Antibody Fv design against the flagellar protein FliS

The target, flagellar biosynthesis protein FliS from Alphaproteobacteria: MNYGKITQAYQNAENQALQETEDPHLIVLTMFNALLKSMGIFAENVDISNGGQLELKSKHFARALTIIYALQTSLDFEKGGDIAENLFQLYEFARQKLLEDLKSGKPDGTVHAVHCLADIRDAWDEMGKQNAGHG

The starting antibody Fv: VH: EVKLVESGGGLVKPGGSLKLSCTASGINLEENFLSWVRQIPEKRLEWVASIYQSELKFYPDSVKGRFTISRDNVRNILYLQMSSLRSEDTALYYCARMSILFYWGQGTLVTVSS VL: DIVMTQAAFSNPVTLGTSASISCRSTKSVEEVNGITPLYWYLQKPGQSPQLLIYQLSNRASGVPDRFSSSGSGTDFTLRISRVEAEDVGVYYCAQRQVPPYTFGGGTKLEIK

The two are predicted to dock like this:
Amino acid sequence: MNYGKITQAYQNAENQALQETEDPHLIVLTMFNALLKSMGIFAENVDISNGGQLELKSKHFARALTIIYALQTSLDFEKGGDIAENLFQLYEFARQKLLEDLKSGKPDGTVHAVHCLADIRDAWDEMGKQNAGHG
Amino acid sequence: EVKLVESGGGLVKPGGSLKLSCTASGINLEENFLSWVRQIPEKRLEWVASIYQSELKFYPDSVKGRFTISRDNVRNILYLQMSSLRSEDTALYYCARMSILFYWGQGTLVTVSS
Amino acid sequence: DIVMTQAAFSNPVTLGTSASISCRSTKSVEEVNGITPLYWYLQKPGQSPQLLIYQLSNRASGVPDRFSSSGSGTDFTLRISRVEAEDVGVYYCAQRQVPPYTFGGGTKLEIK
């Protein structure tokens, strides 16, 4: 994946929010951080027979799916092109691993997806810093 | 700029304990996937602990049950609590951000010897 | 566990020529949606390791285009065209597919 162009996939994110005071880059970064946190809590709690807490498992599964949906629907395929398609498929991968792990009670797929998404989050954060530094 | 600085290394006898610290600036540790990696000079790098944004933690079998990774989100410090130390734990210990934007500290030396 | 294997030394190379460093894994390092979690690091003498290549084929910031990486499954290669004196050091491959995350034993690049 070409991480140097990831910001193109979300350049028009402001259009989905009617709030004129929000920073679109920070909104997306916050969604990545929240997604990674919820996926991790789910992974820690998915195996009920090994000490997982059902309430934490269920809550964070639902939150992770909600955030994934928001990230997918925020994609700008016109400006993002191949990068937006690759991100959509990565989010589908994450959604599928959450569903598989929920059924199996094992966190392995979710952990794998977290690694991939963490790299996206870091690339997004770095692009924001580079744009500010180049200003 | 991201900067990671390890401290707390030293000489310790087998069976002893030691707590390593990693002070971070330029990143918020709570938002990052963080690790400890160790190296015997001119030898293999070995991953020894990771902590996720959610505080989910992983360890290889070689240190599981003896090492604990943790983080103080208020002070922005990463820790590695080591116990039941063995001579094979002698290494230079690095704090690292395990992402595409990889940052390593300079390392802190732990020597386990009688 | 996925074990990563490298030869301890490269064949010595003449400055300005190409070098190749091999890395093999005991289990496949899989591509998922354009992401293969295979990484290359360089440790120059007296320094901490530094990232060269992430996710199989992407150069880290500041890494010249004479560095490239390829491979799939269990076989991976770092290639250095036009080797320079500053390239001396130990090259490590690593996988981040699943814990435990593992590094190769390192390959020392030698200049004639």
């Amino acid at each position: 994946m070409n991480y140097g162009k990831i910001t193109q996939a979300y350049q028009n994110a402001e259009n989905q929010a009617l709030q004129e005071t929000e920073d679109p880059h920070l909104i997306v970064l916050t969604m990545f951080n929240a997604l990674l946190k919820s996926m991790g809590i789910f992974a820690e709690n998915v195996d009920i027979s090994n000490g997982g807490q059902l309430e934490l498992k269920s809550k964070h599964f639902a939150r992770a799916l909600t955030i994934i949906y928001a990230l997918q629907t925020s994609l700008d395929f016109e400006k993002g092109g191949d990068i937006a398609e690759n991100l959509f498929q990565l989010y589908e991968f994450a959604r599928q691993k959450l569903l598989e792990d929920l059924k199996s009670g094992k966190p392995d797929g979710t952990v794998h997806a977290v690694h991939c998404l963490a790299d996206i989050r870091d690339a997004w954060d770095e692009m924001g810093k580079q744009n500010a530094g180049h200003g | 700029e991201v900067k990671l600085v390890e401290s707390g290394g030293g000489l310790v006898k087998p069976g002893g304990s030691l707590k390593l610290s990693c002070t971070a600036s330029g990143i918020n540790l709570e938002e990052n996937f963080l690790s400890w990696v160790r190296q015997i000079p001119e030898k293999r790098l070995e991953w020894v602990a990771s902590i996720y944004q959610s505080e989910l933690k992983f360890y290889p079998d070689s240190v599981k049950g003896r090492f604990t990774i943790s983080r103080d989100n208020v002070r922005n410090i990463l820790y590695l609590q080591m116990s039941s130390l063995r001579s094979e734990d002698t290494a230079l210990y690095y704090c690292a951000r395990m992402s595409i934007l990889f940052y390593w500290g300079q390392g802190t030396l732990v020597t386990v010897s009688s | 566990d996925i074990v990563m294997t490298q030869a301890a030394f490269s064949n010595p190379v003449t400055l300005g020529t190409s070098a190749s460093i091999s890395c093999r894994s005991t289990k496949s390092v899989e591509e998922v949606n354009g992401i293969t979690p295979l990484y290359w690091y360089l440790q120059k003498p007296g320094q901490s390791p530094q990232l060269l290549i992430y996710q199989l084929s992407n150069r880290a910031s500041g890494v010249p285009d004479r560095f490239s990486s390829s491979g799939s499954g269990t076989d991976f290669t770092l290639r250095i065209s036009r080797v320079e004196a500053e390239d001396v050091g130990v090259y490590y491959c690593a996988q981040r597919q699943v814990p435990p995350y593992t590094f190769g034993g390192g390959t020392k690049l030698e200049i004639k």

The site lies on helices of FliS. One stretch runs from Asn33 to Glu44, and another from Val111 to Gln130, where His115 and small nonpolar residues lead into the charged Asp119, Arg121, Asp122, Asp125, Glu126 and Lys129. Antibody residues are marked VH or VL and numbered sequentially along each chain. All structures and effects described here come from computation, not measurement. Each mutant is compared with the parent sequence, the best design up to that point.

1. What does VH Gly26Asp do in CDR-H1? Result: predicted binding is essentially unchanged, and the parent sequence stays. The glycine makes a backbone hydrogen bond to target Lys129, while the aspartate finds no lasting partner. That bond appears to be dispensable.

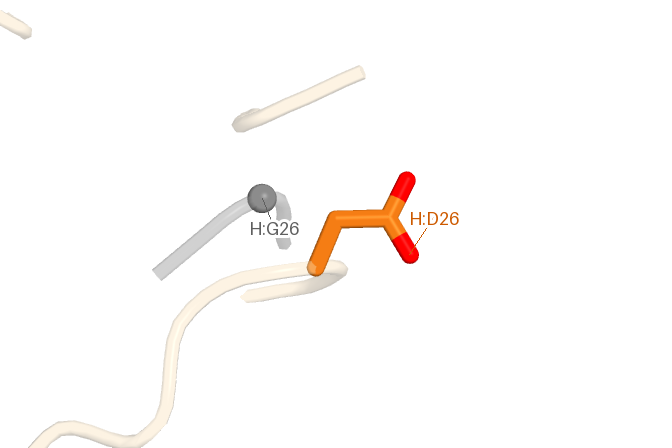
VH Gly26Asp, with no target residue near enough to draw; close-ups show the old side chain in gray, the new in orange and target residues in blue. Here and below, any dashes link polar atoms that lie close in one sampled model; a bond that most other predictions lack is treated as absent in the text.

2. How does VH Ser54Asn fare in CDR-H2? Result: the mutant is predicted to bind much more weakly and is dropped. The serine rests against target Gly40 and Ile41, but with asparagine the complex cannot be modelled reliably. A helix glycine lets a partner come very close, so there may be little room for a larger side chain.

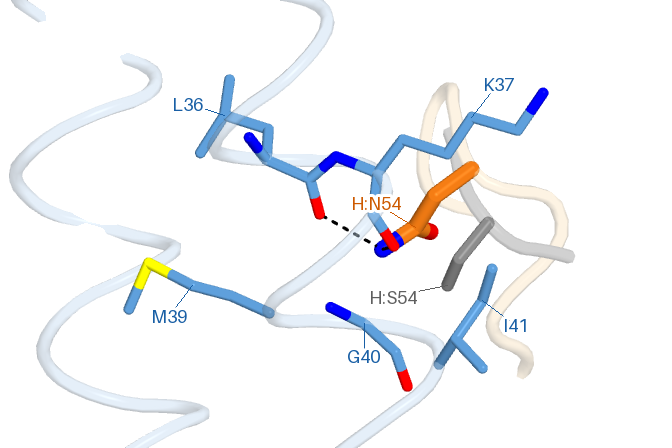
VH Ser54Asn beside target Lys37, Gly40 and Ile41.

3. What follows from VH Glu31Ser in CDR-H1? Result: predicted affinity falls, so the glutamate stays. It lies against target Asn33 and forms a salt bridge with Arg121, whereas the mutant has no dependable placement. Serine is short and neutral, and the missing charge or reach may explain the loss.

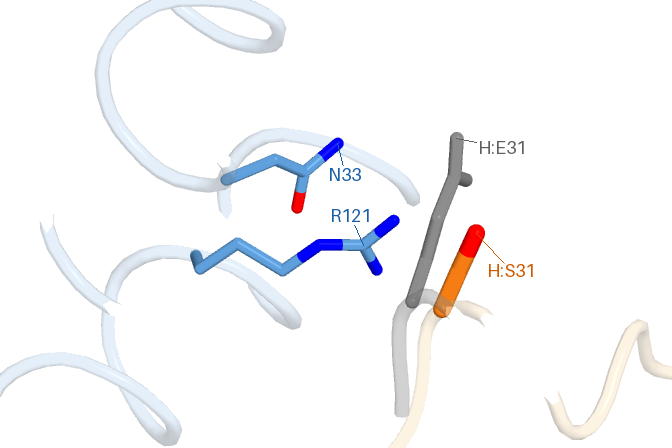
VH Glu31Ser with target Asn33 and Arg121.

4. What about VH Tyr52Asn + VH Gln53Val + VL Val32Tyr + VL Gln97His? Result: a large predicted loss, and none is kept. In the parent sequence, VH Tyr52 covers target Val114 and His115 and hydrogen-bonds to the latter. VH Gln53 meets target Leu36, VL Val32 meets Phe93, and VL Gln97 grazes His112 and His115. The mutant's position on FliS is uncertain. Removing the tyrosine ring is a plausible cause, but no change is tested alone.

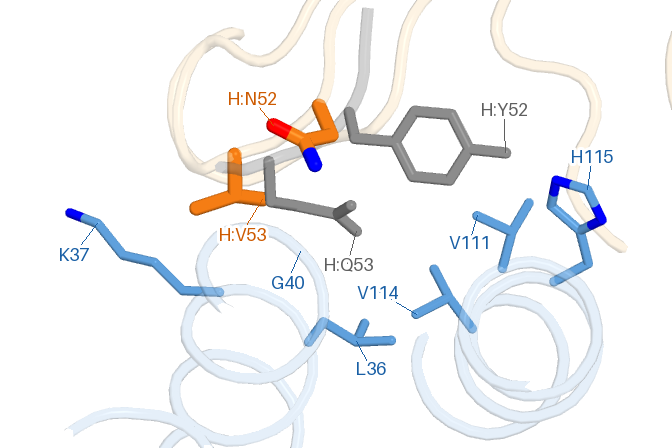
VH Tyr52Asn + VH Gln53Val laid onto the parent pose, near target Leu36, Val114 and His115.

5. What happens with VH Met98Gly + VH Phe102Ser in CDR-H3? Result: predicted binding is stronger, and this becomes the parent sequence. Neither original side chain holds a steady contact. The glycine now brushes target Asp122, and the serine Glu126 and Lys129. The loop gives up some packing, but VH Ser99 gains a hydrogen bond to target Asp119, and VH Glu55 and Leu56 gain backbone bonds to Glu44. Shedding bulk may let the loop settle against this polar surface, though the two changes cannot be separated.

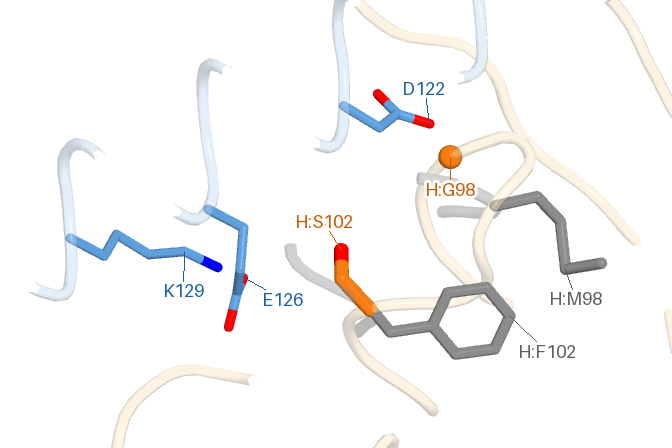
VH Met98Gly + VH Phe102Ser near target Asp122, Glu126 and Lys129, with the old binder laid onto the new pose.

6. What is the effect of VH Ser54Arg? Result: the change is computed to be unfavorable, and serine remains. Arginine makes a backbone hydrogen bond to target Glu44, but no salt bridge, and gives up the fit against Gly40. Neighboring residues add packing, while the salt bridge from VH Glu30 to target Lys37 disappears. As with asparagine, size may be the difficulty.

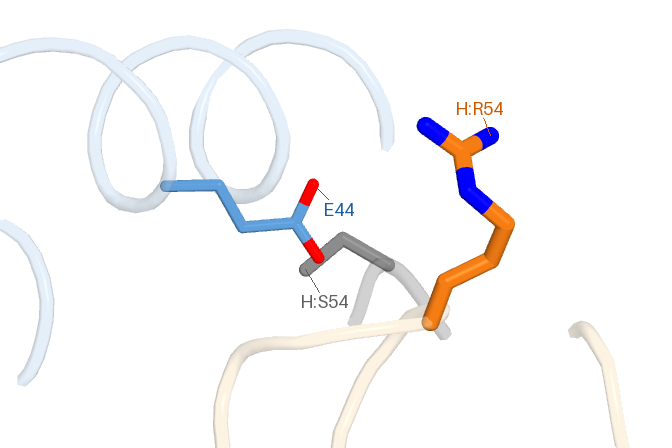
VH Ser54Arg and target Glu44, with the old binder laid onto the new pose.

7. How do VL Val32Gln + VL Pro99Ala, in CDR-L1 and CDR-L3, affect binding? Result: predicted affinity rises, and both enter the parent sequence. Neither position has a steady target contact just before or after the change. VL Arg96 gains a hydrogen bond to target His115, while VH Ile100 loses a backbone bond to Asp122. The effect may be indirect, and the contacts do not settle its cause.

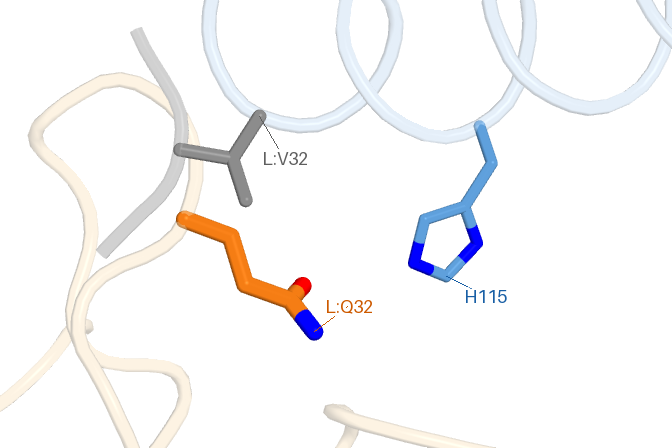
VL Val32Gln with target His115.

8. What comes of VH Gln53Ile + VH Ser54Gly + VH Arg97Tyr + VH Ser102Tyr? Result: predicted binding is far weaker, and the set is discarded. Isoleucine preserves the packing on target Leu36 and Lys37, and VH Tyr102 adds packing on Glu126. Glycine, however, loses the serine's hydrogen bond to target Glu44, and the nearby backbone bonds to it go too. VH Tyr97 removes a positive charge from beside target Arg121 and Lys129, but trades the Asp125 salt bridge for a hydrogen bond. The polar losses may outweigh the new packing.

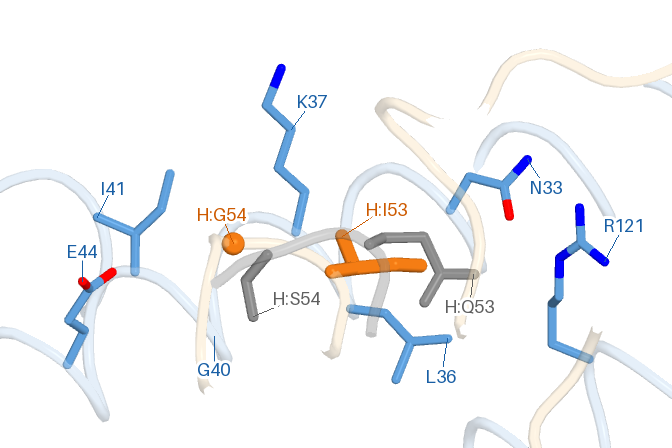
VH Gln53Ile + VH Ser54Gly near target Leu36, Lys37, Gly40 and Glu44.

9. What do VH Ser54Gly + VL Val98Asn do together? Result: the mutant is predicted to bind more weakly, leaving the parent sequence in place. Glycine again only skims the helix, without the serine's bond to target Glu44. VL position 98 has no stable contact in either form, yet nearby VL Arg96 loses its hydrogen bonding to target His115. New contacts from CDR-H2 apparently fail to compensate.

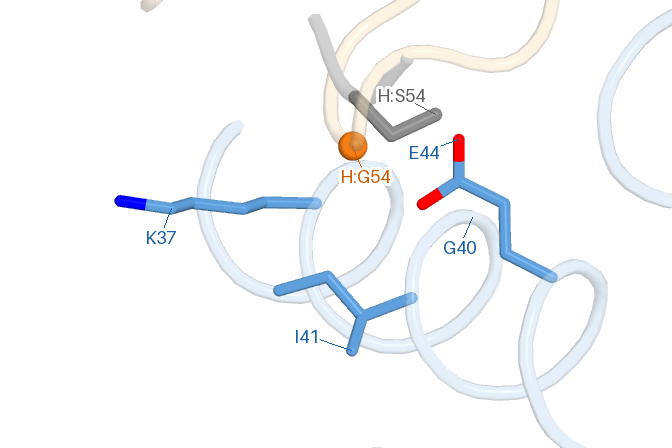
VH Ser54Gly facing target Lys37, Gly40, Ile41 and Glu44.

10. How about VH Tyr52Asp + VH Gly98Leu + VH Ser102Gly + VL Tyr101Phe? Result: predicted affinity falls steeply, and nothing is retained. No trustworthy pose emerges. In the parent sequence, VH Tyr52 spans target Val114, His115 and Ala118, VL Tyr101 leans on His115, and the two CDR-H3 residues make only light contact. Placing a charge against that largely nonpolar patch could be costly, as could restoring bulk at VH position 98, but the blame cannot be assigned.

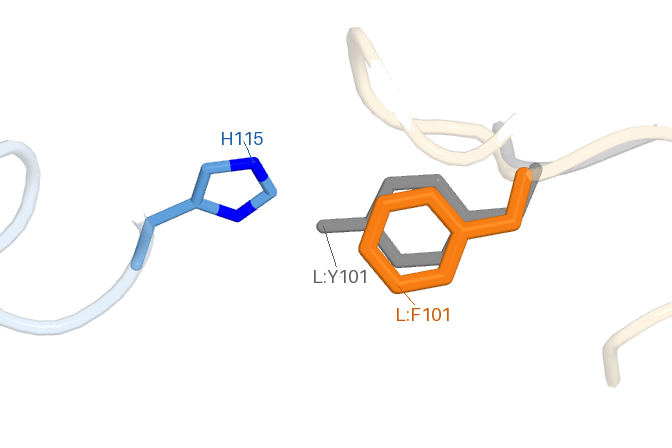
VL Tyr101Phe laid onto the parent pose, with target His115.

11. What about VH Glu31Asp + VH Ser54Gly + VH Ser99Thr + VL Val98Asn? Result: a predicted gain, and all four join the parent sequence. Aspartate keeps the negative charge and the backbone bond to target Arg121, and adds packing on Asn33. Threonine keeps the hydrogen bonds to target Asp119 and Asp122, and with its extra methyl group also packs on Ala118. Hydrogen bonding to target Glu44 is lost, and VL Asn98 still has no steady partner. Since the other two changes are unfavorable as a pair in mutant 9, the gain points to VH Glu31Asp, VH Ser99Thr or both.

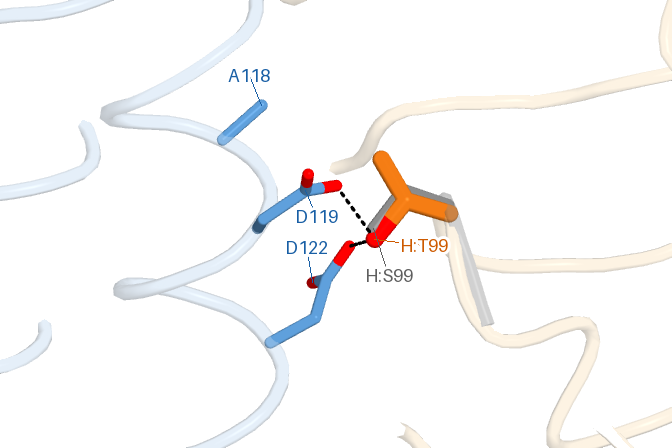
VH Ser99Thr with target Ala118, Asp119 and Asp122.

12. What does VH Phe33Tyr do in CDR-H1? Result: the mutant is predicted to bind more tightly and becomes the parent sequence. Either ring makes only marginal contact with target Asp122. A hydroxyl may suit that acidic neighborhood, but no new hydrogen bond appears, so the contacts leave the gain unexplained.

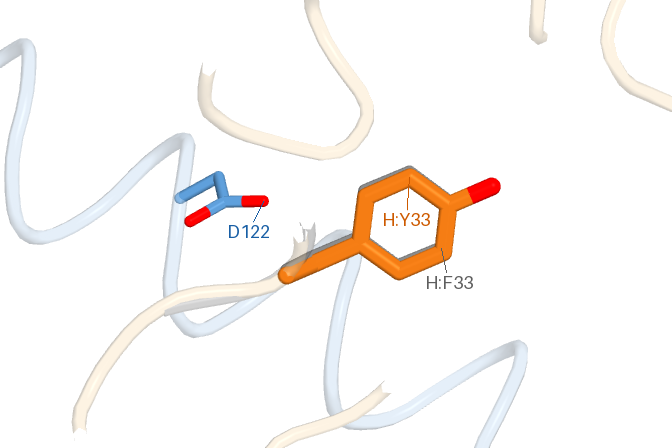
VH Phe33Tyr with target Asp122.

13. How does VL Pro37Phe fare in CDR-L1? Result: it is computed to be strongly unfavorable, and proline stays. The proline has no steady target contact, whereas phenylalanine presses on target His115 and Cys116, and the antibody shifts. Despite new bonds to target Glu126, VH Thr99 loses a hydrogen bond to Asp122 and VH Tyr52 leaves Ala118. The ring may act as a wedge, or the loop may need proline's rigidity.

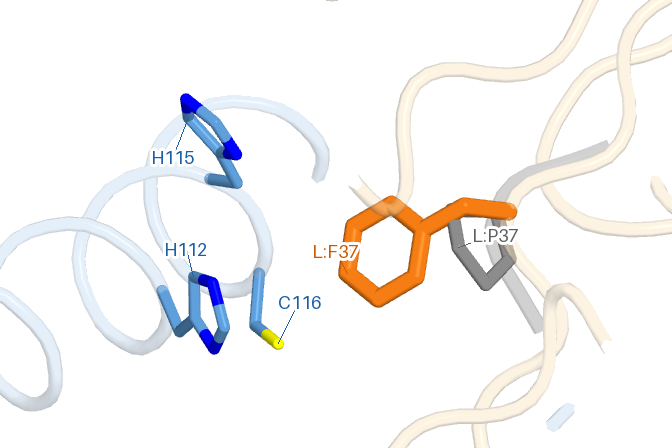
VL Pro37Phe near target His112, His115 and Cys116, with the old binder laid onto the new pose.

14. What happens with VH Glu55Gly + VL Pro37Phe? Result: a large predicted loss, and neither is adopted. VH position 55 only grazes target Glu44 in both forms. The phenylalanine now lies on target Cys116 and Asp119. Although VL gains hydrogen bonds to target His112 and Asp119, VL Ile35 loses its packing on Asp119, and VH Ile100 on Glu126. Given mutant 13, VL Pro37Phe is the likely cause.

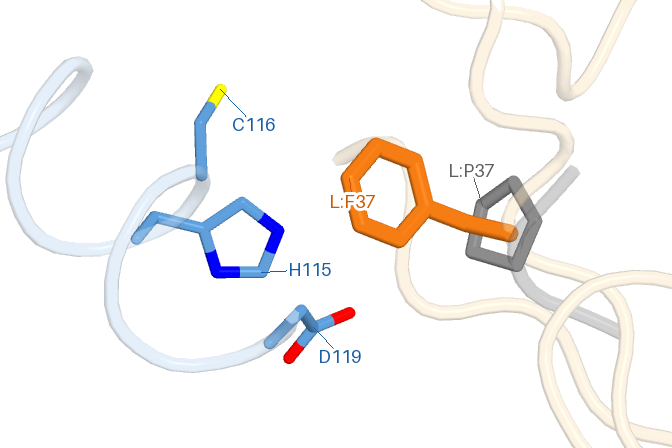
VL Pro37Phe with target His115, Cys116 and Asp119.

15. What follows from VH Gly98Phe + VH Thr99Ile + VL Tyr39Met + VL Tyr54Phe? Result: predicted binding is much weaker, so the parent sequence stands. Isoleucine packs on target Ala118 and Asp119, but the threonine's hydrogen bonds to Asp119 and Asp122 are gone. VH Phe98 and VL Met39 lose their predecessors' light contacts, and framework residue VL Phe54 keeps target Ala123 but not Glu126. Stripping hydroxyls from beside this acidic surface probably hurts, though no single change is isolated.

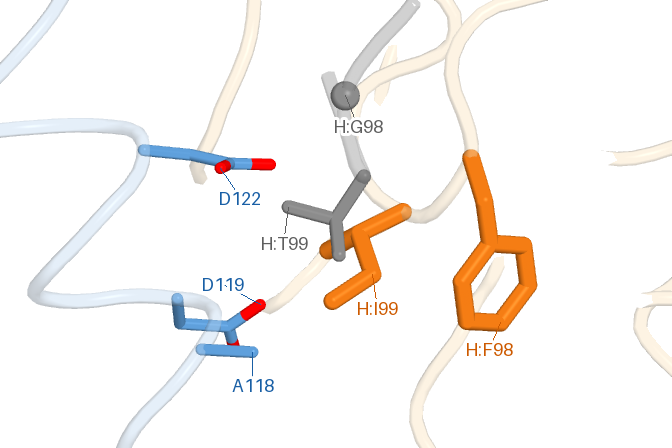
VH Gly98Phe + VH Thr99Ile near target Ala118, Asp119 and Asp122.

The best design is mutant 12, which is predicted to bind far more tightly than the starting Fv and has a confidently modelled interface. It carries VH Glu31Asp + Phe33Tyr + Ser54Gly + Met98Gly + Ser99Thr + Phe102Ser, and VL Val32Gln + Val98Asn + Pro99Ala.

Its sequence: VH: EVKLVESGGGLVKPGGSLKLSCTASGINLEDNYLSWVRQIPEKRLEWVASIYQGELKFYPDSVKGRFTISRDNVRNILYLQMSSLRSEDTALYYCARGTILSYWGQGTLVTVSS VL: DIVMTQAAFSNPVTLGTSASISCRSTKSVEEQNGITPLYWYLQKPGQSPQLLIYQLSNRASGVPDRFSSSGSGTDFTLRISRVEAEDVGVYYCAQRQNAPYTFGGGTKLEIK

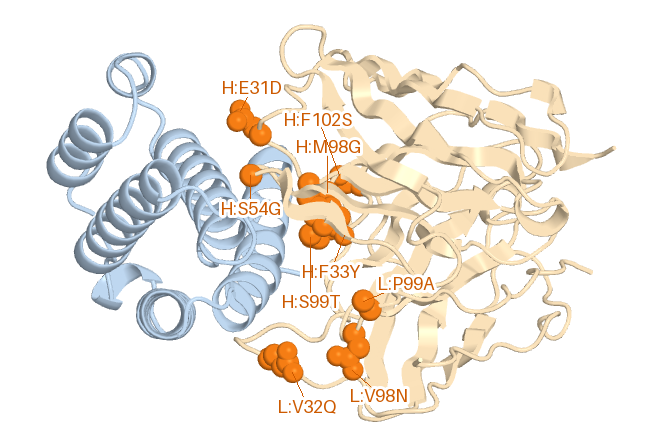
The final complex, with FliS in pale blue, the Fv in pale orange and side chains that differ from the start as orange spheres.

What, then, does FliS want from a binder? The predictions favor aromatic rings at VH Tyr52 and VL Tyr101 around target His115, with hydrogen-bond donors facing the acidic residues: VH Thr99 at Asp119 and Asp122, VL Arg96 at Asp119, and VH Arg97 at Asp125. Near target Lys37 and Arg121 they favor acidic side chains at VH positions 30 and 31, while VH Leu56, VH Ile100 and VL Ile35 supply nonpolar packing. They also favor tyrosine over phenylalanine at VH position 33, and small residues at VH positions 54, 98 and 102, although the evidence for the last two comes only from combined changes. They disfavor larger side chains opposite target Gly40, phenylalanine in place of VL Pro37, and combinations that remove VH Tyr52 or trade polar bonds to the acidic surface for extra packing.